# A nanobody against a bacterial universal stress protein

Target, a bacterial universal stress protein: MLKKEIKHILAPVDESSRSHRVVERAIEMAETFQAKLILLHVRQKVPDILGEPYYQKVLNQYMEKAEMITAPLKKLIEESGVAHEVLILEGDPAEAIIDAAGDEKCDLIVMGTRGLTNFQGMALGSVSHKVIHVMDLMILLVP

Starting nanobody, numbered sequentially along the chain: QVQLQESGGGLVQPGGSLRLSCAASGTILSRIRVGWYRQAPGKERELVASIYSSGSALYAESVEGRFTISRDNVKNTLYLQMNSLKPEDTAMYYCRDRDTESWGQGTQVTVSS

Co-folded model of the target and the binder:
């Protein structure tokens, strides 16, 4: 028995093919618990060394990429009717997930076991591994 | 006693830039959730940008792409670099620990031709 209700669910996503599965599972959890689903994407920080106009050009590209990743996933959540919010942070994925979970008072994280940069096979990705190690809340891993 | 003191505001033309500073004492900025807020005349205060202990950043949609939040842990100072300023950015700007109800004096930013 959980000591507290699940009211806020965080679903971190990236450009990997697994993000649709992550979101589908997060929707199921949000429906089950009647919880708010927070879709999180973490975008890259533009290198400080770049000067204008290149800094702004790269920033615009990163912002466009974040929109391309999140828009279809947001549409899936909208179609489900689940209460939701989309959050885009700039930074390191694992650290931003930890930060967002705290700030949004999340009770559950639904996340993938691997991403585009992870070792092929059975191993957890570095983002998932760090989140599991640091967080003391429920985490649902989606293979 | 936590004290956050804003500076760097001023009058600037549209398209110009300003850099706001927030000097902190009585706390270590990297250990709190700190951010920049603003209040335009007749409007509610709103979050402009926030930085987490990890260095992760969050921006209001209206300023994303134009403003950059940063933190200097050696100087214990928070910055807001504001580029491509618009008249709509005219407001009193505040530095604030996101977990408290306290507000400082603020620094005025006015964007007008």
């Amino acid at each position: 028995m959980l000591k507290k209700e699940i009211k806020h669910i965080l679903a971190p996503v990236d450009e990997s093919s697994r993000s649709h599965r992550v979101v589908e599972r997060a929707i199921e959890m949000a429906e089950t618990f009647q919880a708010k689903l927070i879709l999180l994407h973490v975008r890259q920080k533009v290198p400080d060394i770049l000067g204008e106009p290149y800094y702004q050009k790269v920033l615009n590209q990163y912002m466009e990429k974040a929109e391309m990743i999140t828009a279809p996933l947001k549409k899936l959540i909208e179609e489900s009717g689940v209460a939701h919010e989309v959050l885009i942070l700039e930074g390191d994925p694992a650290e931003a997930i930890i930060d967002a979970a705290g700030d949004e008072k999340c009770d559950l994280i639904v996340m993938g076991t691997r991403g585009l940069t992870n070792f092929q096979g059975m191993a957890l990705g570095s983002v998932s591994h760090k989140v599991i190690h640091v967080m003391d809340l429920m985490i649902l891993l989606v293979p | 006693q936590v004290q956050l003191q804003e500076s760097g505001g001023g009058l600037v033309q549209p398209g110009g830039s300003l850099r706001l500073s927030c000097a902190a004492s009585g706390t270590i900025l990297s250990r709190i959730r700190v951010g920049w807020y603003r209040q335009a005349p007749g409007k509610e205060r709103e979050l402009v940008a926030s930085i987490y202990s990890s260095g992760s950043a969050l921006y209001a949609e209206s300023v994303e792409g134009r403003f950059t939040i940063s933190r200097d842990n050696v100087k214990n100072t928070l910055y807001l670099q504001m580029n491509s300023l618009k008249p709509e950015d005219t407001a009193m700007y505040y530095c604030r620990d996101r977990d408290t109800e306290s507000w400082g004096q603020g620094t005025q930013v006015t964007v007008s031709s």

All structures and effects described here were computed, and none has been confirmed by experiment.

## CDR2 along the target's helix

Trial 1 combined p.Ser56Val and p.Leu58Ile in the binder's CDR2. Ser56 had hydrogen-bonded to target Asp99 and rested against Ala96, while Leu58 lay on target Leu87 and Leu89. The variant was predicted to bind far more weakly. No reliable pose emerged, and either the lost hydroxyl or the altered branching at 58 could have been responsible.

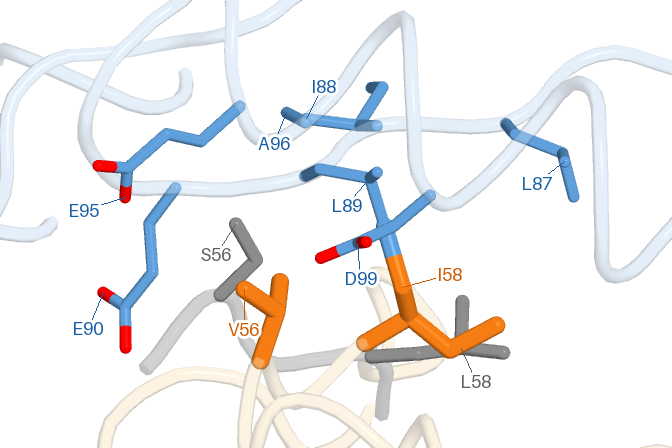
p.Ser56Val and p.Leu58Ile near target Leu87, Leu89, Ala96 and Asp99, with old side chains gray, new ones orange and target residues blue. In every panel, a dashed line is a polar contact in that particular model; some don't hold up in repeat predictions, and the text doesn't count them.

Trial 2 made p.Tyr52Thr and p.Ser53Ala. Binder Tyr52 had covered target Asp99 and Asp103, hydrogen-bonding to the latter, and Ser53 only grazed Asp99. Predicted binding was much weaker, with no dependable placement. Threonine probably could not span the tyrosine's contacts, although the alanine may have contributed.

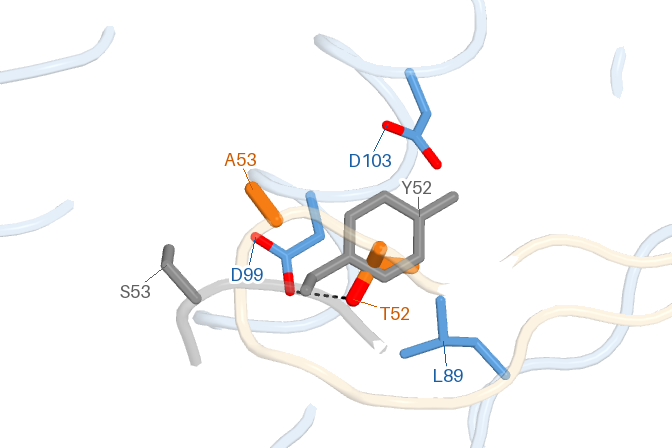
p.Tyr52Thr and p.Ser53Ala beside target Leu89, Asp99 and Asp103.

## The pairing at target Glu90 and its neighbours

Trial 3 introduced p.Ala57Ile, where the binder's backbone was hydrogen-bonded to that of target Glu90, a strand residue. This design was predicted to bind more tightly and became the template, the basis for further substitutions. Isoleucine kept the bond and added packing against Glu90. Its β-branched side chain also favors an extended backbone, which may have steadied the pairing.

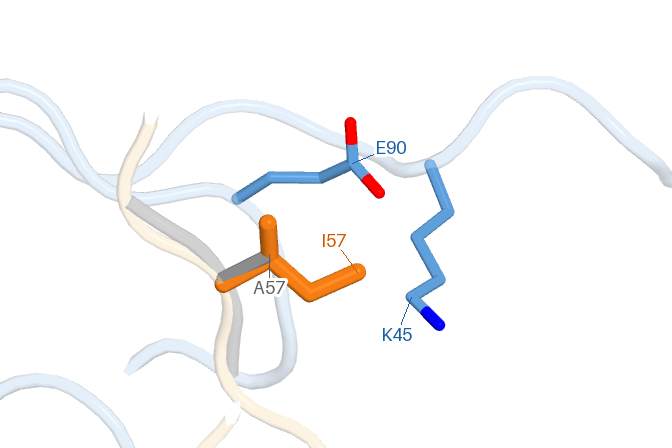
p.Ala57Ile with target Lys45 and Glu90.

Trial 4 tested p.Ser56Asp alone, replacing the binder's serine against target Ala96 and Asp99. The prediction was for far weaker binding, and no trustworthy pose was found. A hydrogen-bond donor had become a carboxylate facing another carboxylate, so repulsion was the likely cause.

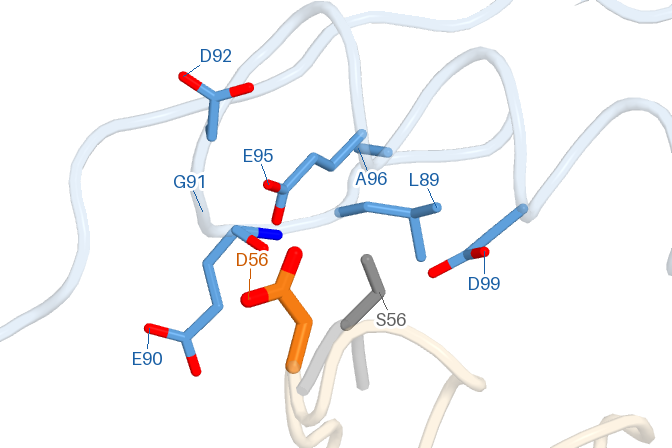
p.Ser56Asp among target Glu90, Asp92, Glu95, Ala96 and Asp99.

Trial 5 paired p.Ser54His with p.Tyr59Arg. Binder Ser54 had touched target Glu95 and hydrogen-bonded to Asp99, whereas Tyr59 just brushed target Arg43 and Glu90. The pair was predicted to bind much more weakly. His54 bonded to Asp99 through both backbone and side chain but left Glu95, and binder Ser56 now also pressed on Asp99. Arg59 gained a salt bridge with Glu90 while approaching the like charge of Arg43. Either that repulsion or the histidine's bulk could have outweighed the gains.

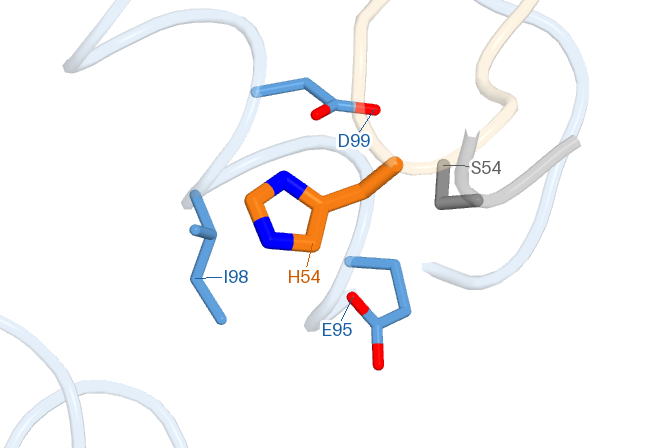
p.Ser54His next to target Glu95, Ile98 and Asp99.

## The flanking loops and the leucine patch

Trial 6 brought p.Leu29Val in CDR1 and p.Arg98Leu in CDR3. Binder Leu29 had no steady target contact, and Arg98 formed a salt bridge with target Asp103. The result was predicted to bind more tightly and became the template. Neither new residue held a contact, so the interface did not explain the gain, though the salt bridge was dispensable in this combination.

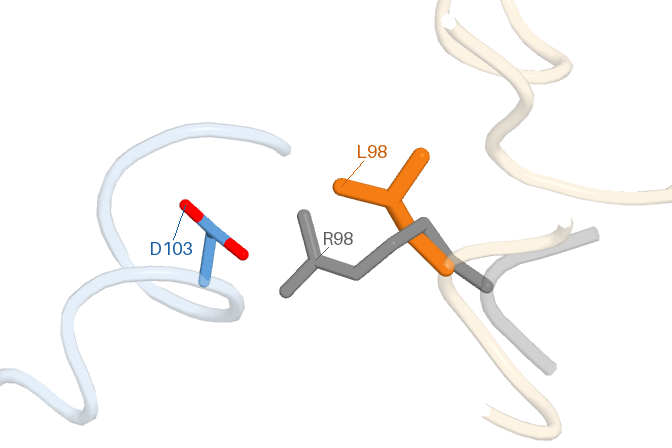
p.Arg98Leu and target Asp103.

In trial 7, p.Gly55Ala accompanied p.Leu58Phe. Binder Gly55 had skimmed target Glu90, and Leu58 rested on target Leu89. Predicted binding was essentially unchanged, so the template stayed. Ala55 remained marginal, while Phe58 reached both Leu87 and Leu89. This hydrophobic patch seemed to accept a ring without any net benefit to the pair.

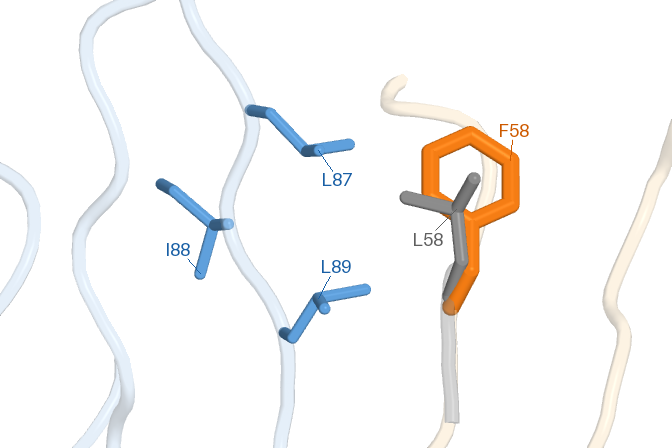
p.Leu58Phe over target Leu87, Ile88 and Leu89.

Trial 8 joined p.Gly55Gln to p.Ser56Ala, changing the binder's glycine near target Glu90 and its serine at target Ala96 and Asp99. The variant was predicted to bind far more weakly and had no convincing pose. Loss of the hydroxyl was again a plausible cause, but glutamine might also have crowded the loop.

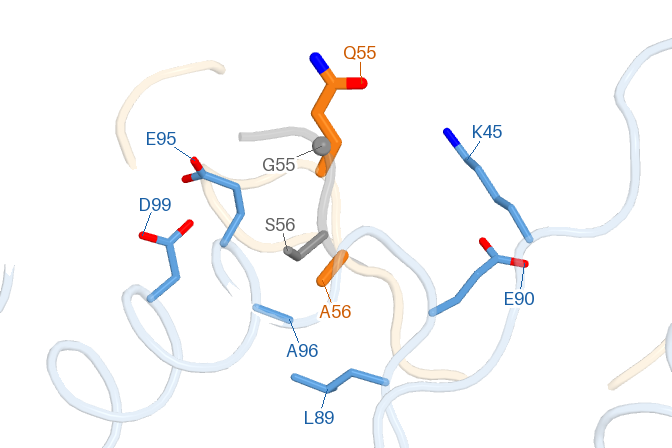
p.Gly55Gln and p.Ser56Ala near target Glu90, Ala96 and Asp99.

## The centre of CDR2

Trial 9 made p.Ile57Leu and p.Thr100Ser. Binder Ile57 had met target Glu90 with both backbone and side chain, while Thr100, in CDR3, had no lasting contact. Weaker binding was predicted. Leu57 kept both interactions and also touched target Lys45, and Ser100 stayed free of the target. No lost contact accounted for the decline, although leucine's lesser preference for strands may have mattered.

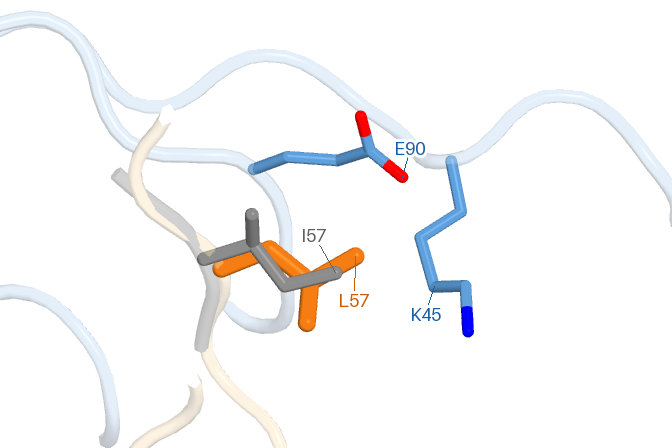
p.Ile57Leu between target Lys45 and Glu90.

Trial 10 combined p.Ser56Thr with p.Ile57Leu, at the binder's contacts with target Ala96 and Asp99 and with Glu90, respectively. This design was predicted to bind about as tightly as the template, which was retained. Thr56 preserved the serine's interactions and added packing on target Leu89, while Leu57 maintained those with Glu90. A gain at 56 may have offset a cost at 57.

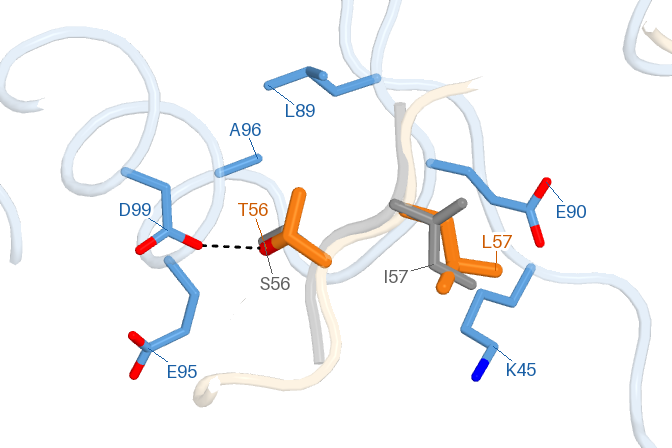
p.Ser56Thr and p.Ile57Leu with target Leu89, Glu90, Ala96 and Asp99.

Trial 11 paired p.Ser56Thr with p.Ile32Thr. Binder Ser56 still faced target Ala96 and Asp99, and Ile32, in CDR1, had no persistent contact. The variant was predicted to bind more tightly, and both substitutions entered the template. Thr56 again kept the hydrogen bond and reached Leu89, presumably with its extra methyl group. Thr32 made no steady contact, but an indirect contribution could not be excluded.

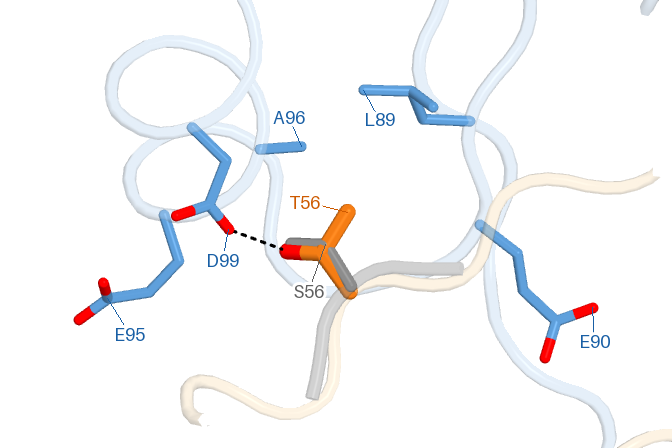
p.Ser56Thr beside target Leu89, Ala96 and Asp99.

## The acidic helix face and the adjoining strands

Trial 12 introduced p.Tyr52Phe and p.Ser54Gln. Binder Tyr52 had lain on target Asp99 and Asp103 and Ser54 on Glu95, with hydrogen bonds to Asp103 and Asp99, respectively. Predicted binding weakened sharply. Phe52 spread onto target Leu89 and Ala100 but lost its hydrogen bond, and Gln54 left Glu95, bonding to Asp99 through the backbone. Binder Arg33 moved its salt bridge from target Asp103 to Glu104, though it packed on Asp103. Binder Ser53 gained a backbone bond to Asp103, and Ile57 lost its packing on Glu90. Removing both hydroxyls had apparently let the binder slip into a poorer position.

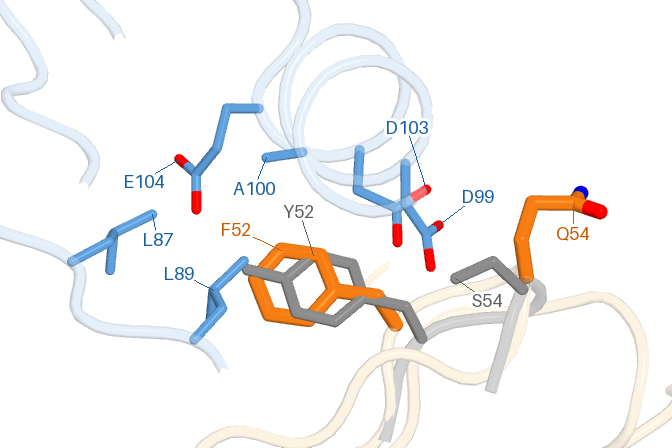
p.Tyr52Phe and p.Ser54Gln near target Leu89, Asp99, Ala100, Asp103 and Glu104, with the old binder laid onto the new pose.

Trial 13 applied p.Ile57Ala, restoring the binder's original residue where isoleucine had packed and paired with target Glu90. The reversion was predicted to bind more weakly. The backbone bond survived but the packing disappeared, supporting a role for the isoleucine side chain itself.

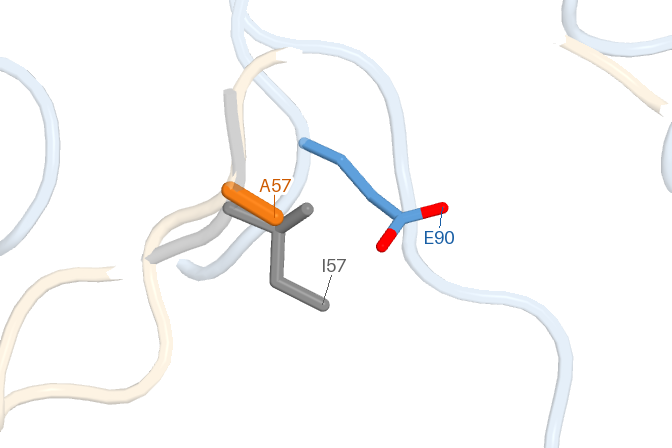
p.Ile57Ala opposite target Glu90.

Trial 14 coupled p.Ser54Gly with p.Leu58Ile. Binder Ser54 had engaged target Glu95 and Asp99, and Leu58 had touched Leu89. Far weaker binding was predicted, without a credible pose. Glycine removed a hydroxyl and may have loosened the loop. However, Ile58 had also been present in trial 1, so blame could not be assigned.

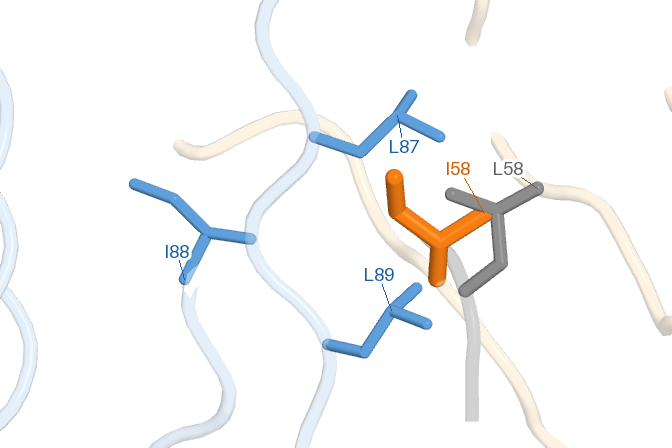
p.Leu58Ile against target Leu87, Ile88 and Leu89.

Trial 15 tested p.Ser54Arg alone, at the same binder contact with target Glu95 and Asp99. It was predicted to bind much more weakly. Arg54 formed a salt bridge with Glu95 and packed on Glu95, Ile98 and Asp99, and binder Thr56 gained packing on Asp99. The hydrogen bond from position 54 to Asp99 was gone, however. A small, well-placed hydroxyl appeared to matter more here than complementary charge.

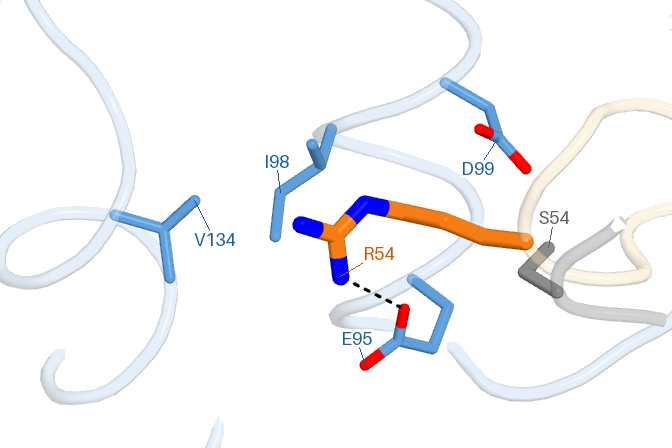
p.Ser54Arg with target Glu95, Ile98, Asp99 and Val134.

Trial 16 made p.Tyr59Ile, replacing the binder's ring that lightly touched target Arg43 and Glu90. This variant was predicted to bind more weakly than the template. Ile59 held no steady contact. The tyrosine's faint contacts, or its support of the loop, may therefore have been useful.

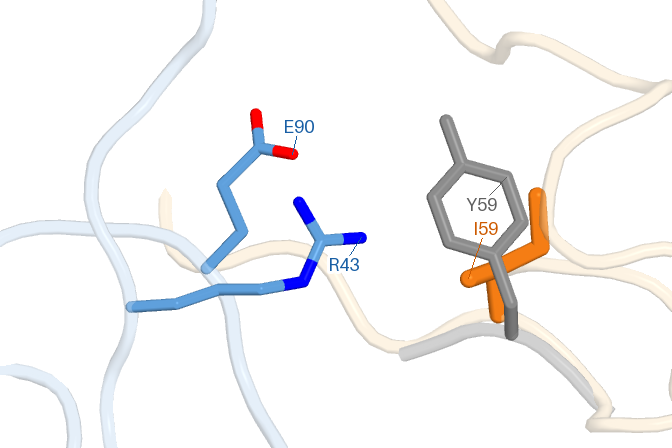
p.Tyr59Ile near target Arg43 and Glu90.

## The whole interface

The best design came from trial 11 and carried p.Leu29Val, p.Ile32Thr, p.Ser56Thr, p.Ala57Ile and p.Arg98Leu. It was predicted to bind far more tightly than the starting nanobody, with a confidently modelled interface.

Final sequence: QVQLQESGGGLVQPGGSLRLSCAASGTIVSRTRVGWYRQAPGKERELVASIYSSGTILYAESVEGRFTISRDNVKNTLYLQMNSLKPEDTAMYYCRDLDTESWGQGTQVTVSS

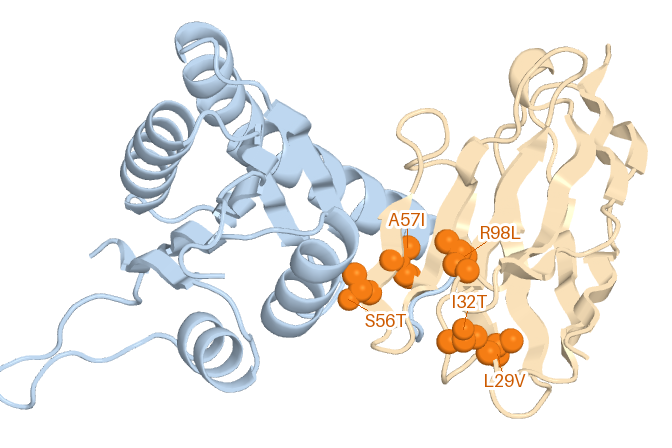
The final complex, with the target pale blue, the binder pale orange and side chains that differ from the start as orange spheres.

The predictions favored a CDR2 that presented hydroxyls to the target's acidic helix and hydrophobic side chains to its strand. On the helix, binder Tyr52 hydrogen-bonded to target Asp103, while Ser54 and Thr56 both bonded to Asp99. Position 56 accepted serine or threonine, with threonine also reaching target Leu89. On the strand, binder position 57 favored isoleucine over the backbone pairing with Glu90, and position 58 suited leucine or, apparently, phenylalanine against Leu89.

Around this core, binder Arg33 formed a salt bridge with target Asp103. In the framework, binder Glu64 paired with target Arg43 and packed on Met63, and binder Gly65 made a backbone hydrogen bond to target Gln56. These three binder residues were never varied.

The predictions argued against aspartate at binder position 56, arginine at 54, alanine at 57 and isoleucine at 59. Every variant that removed a hydroxyl at 52, 54 or 56, shortened Tyr52, or placed isoleucine at 58 also fared badly, although most carried a second substitution. Despite the target's acidic surface, the models favored preserving the compact hydrogen-bond network over adding salt bridges.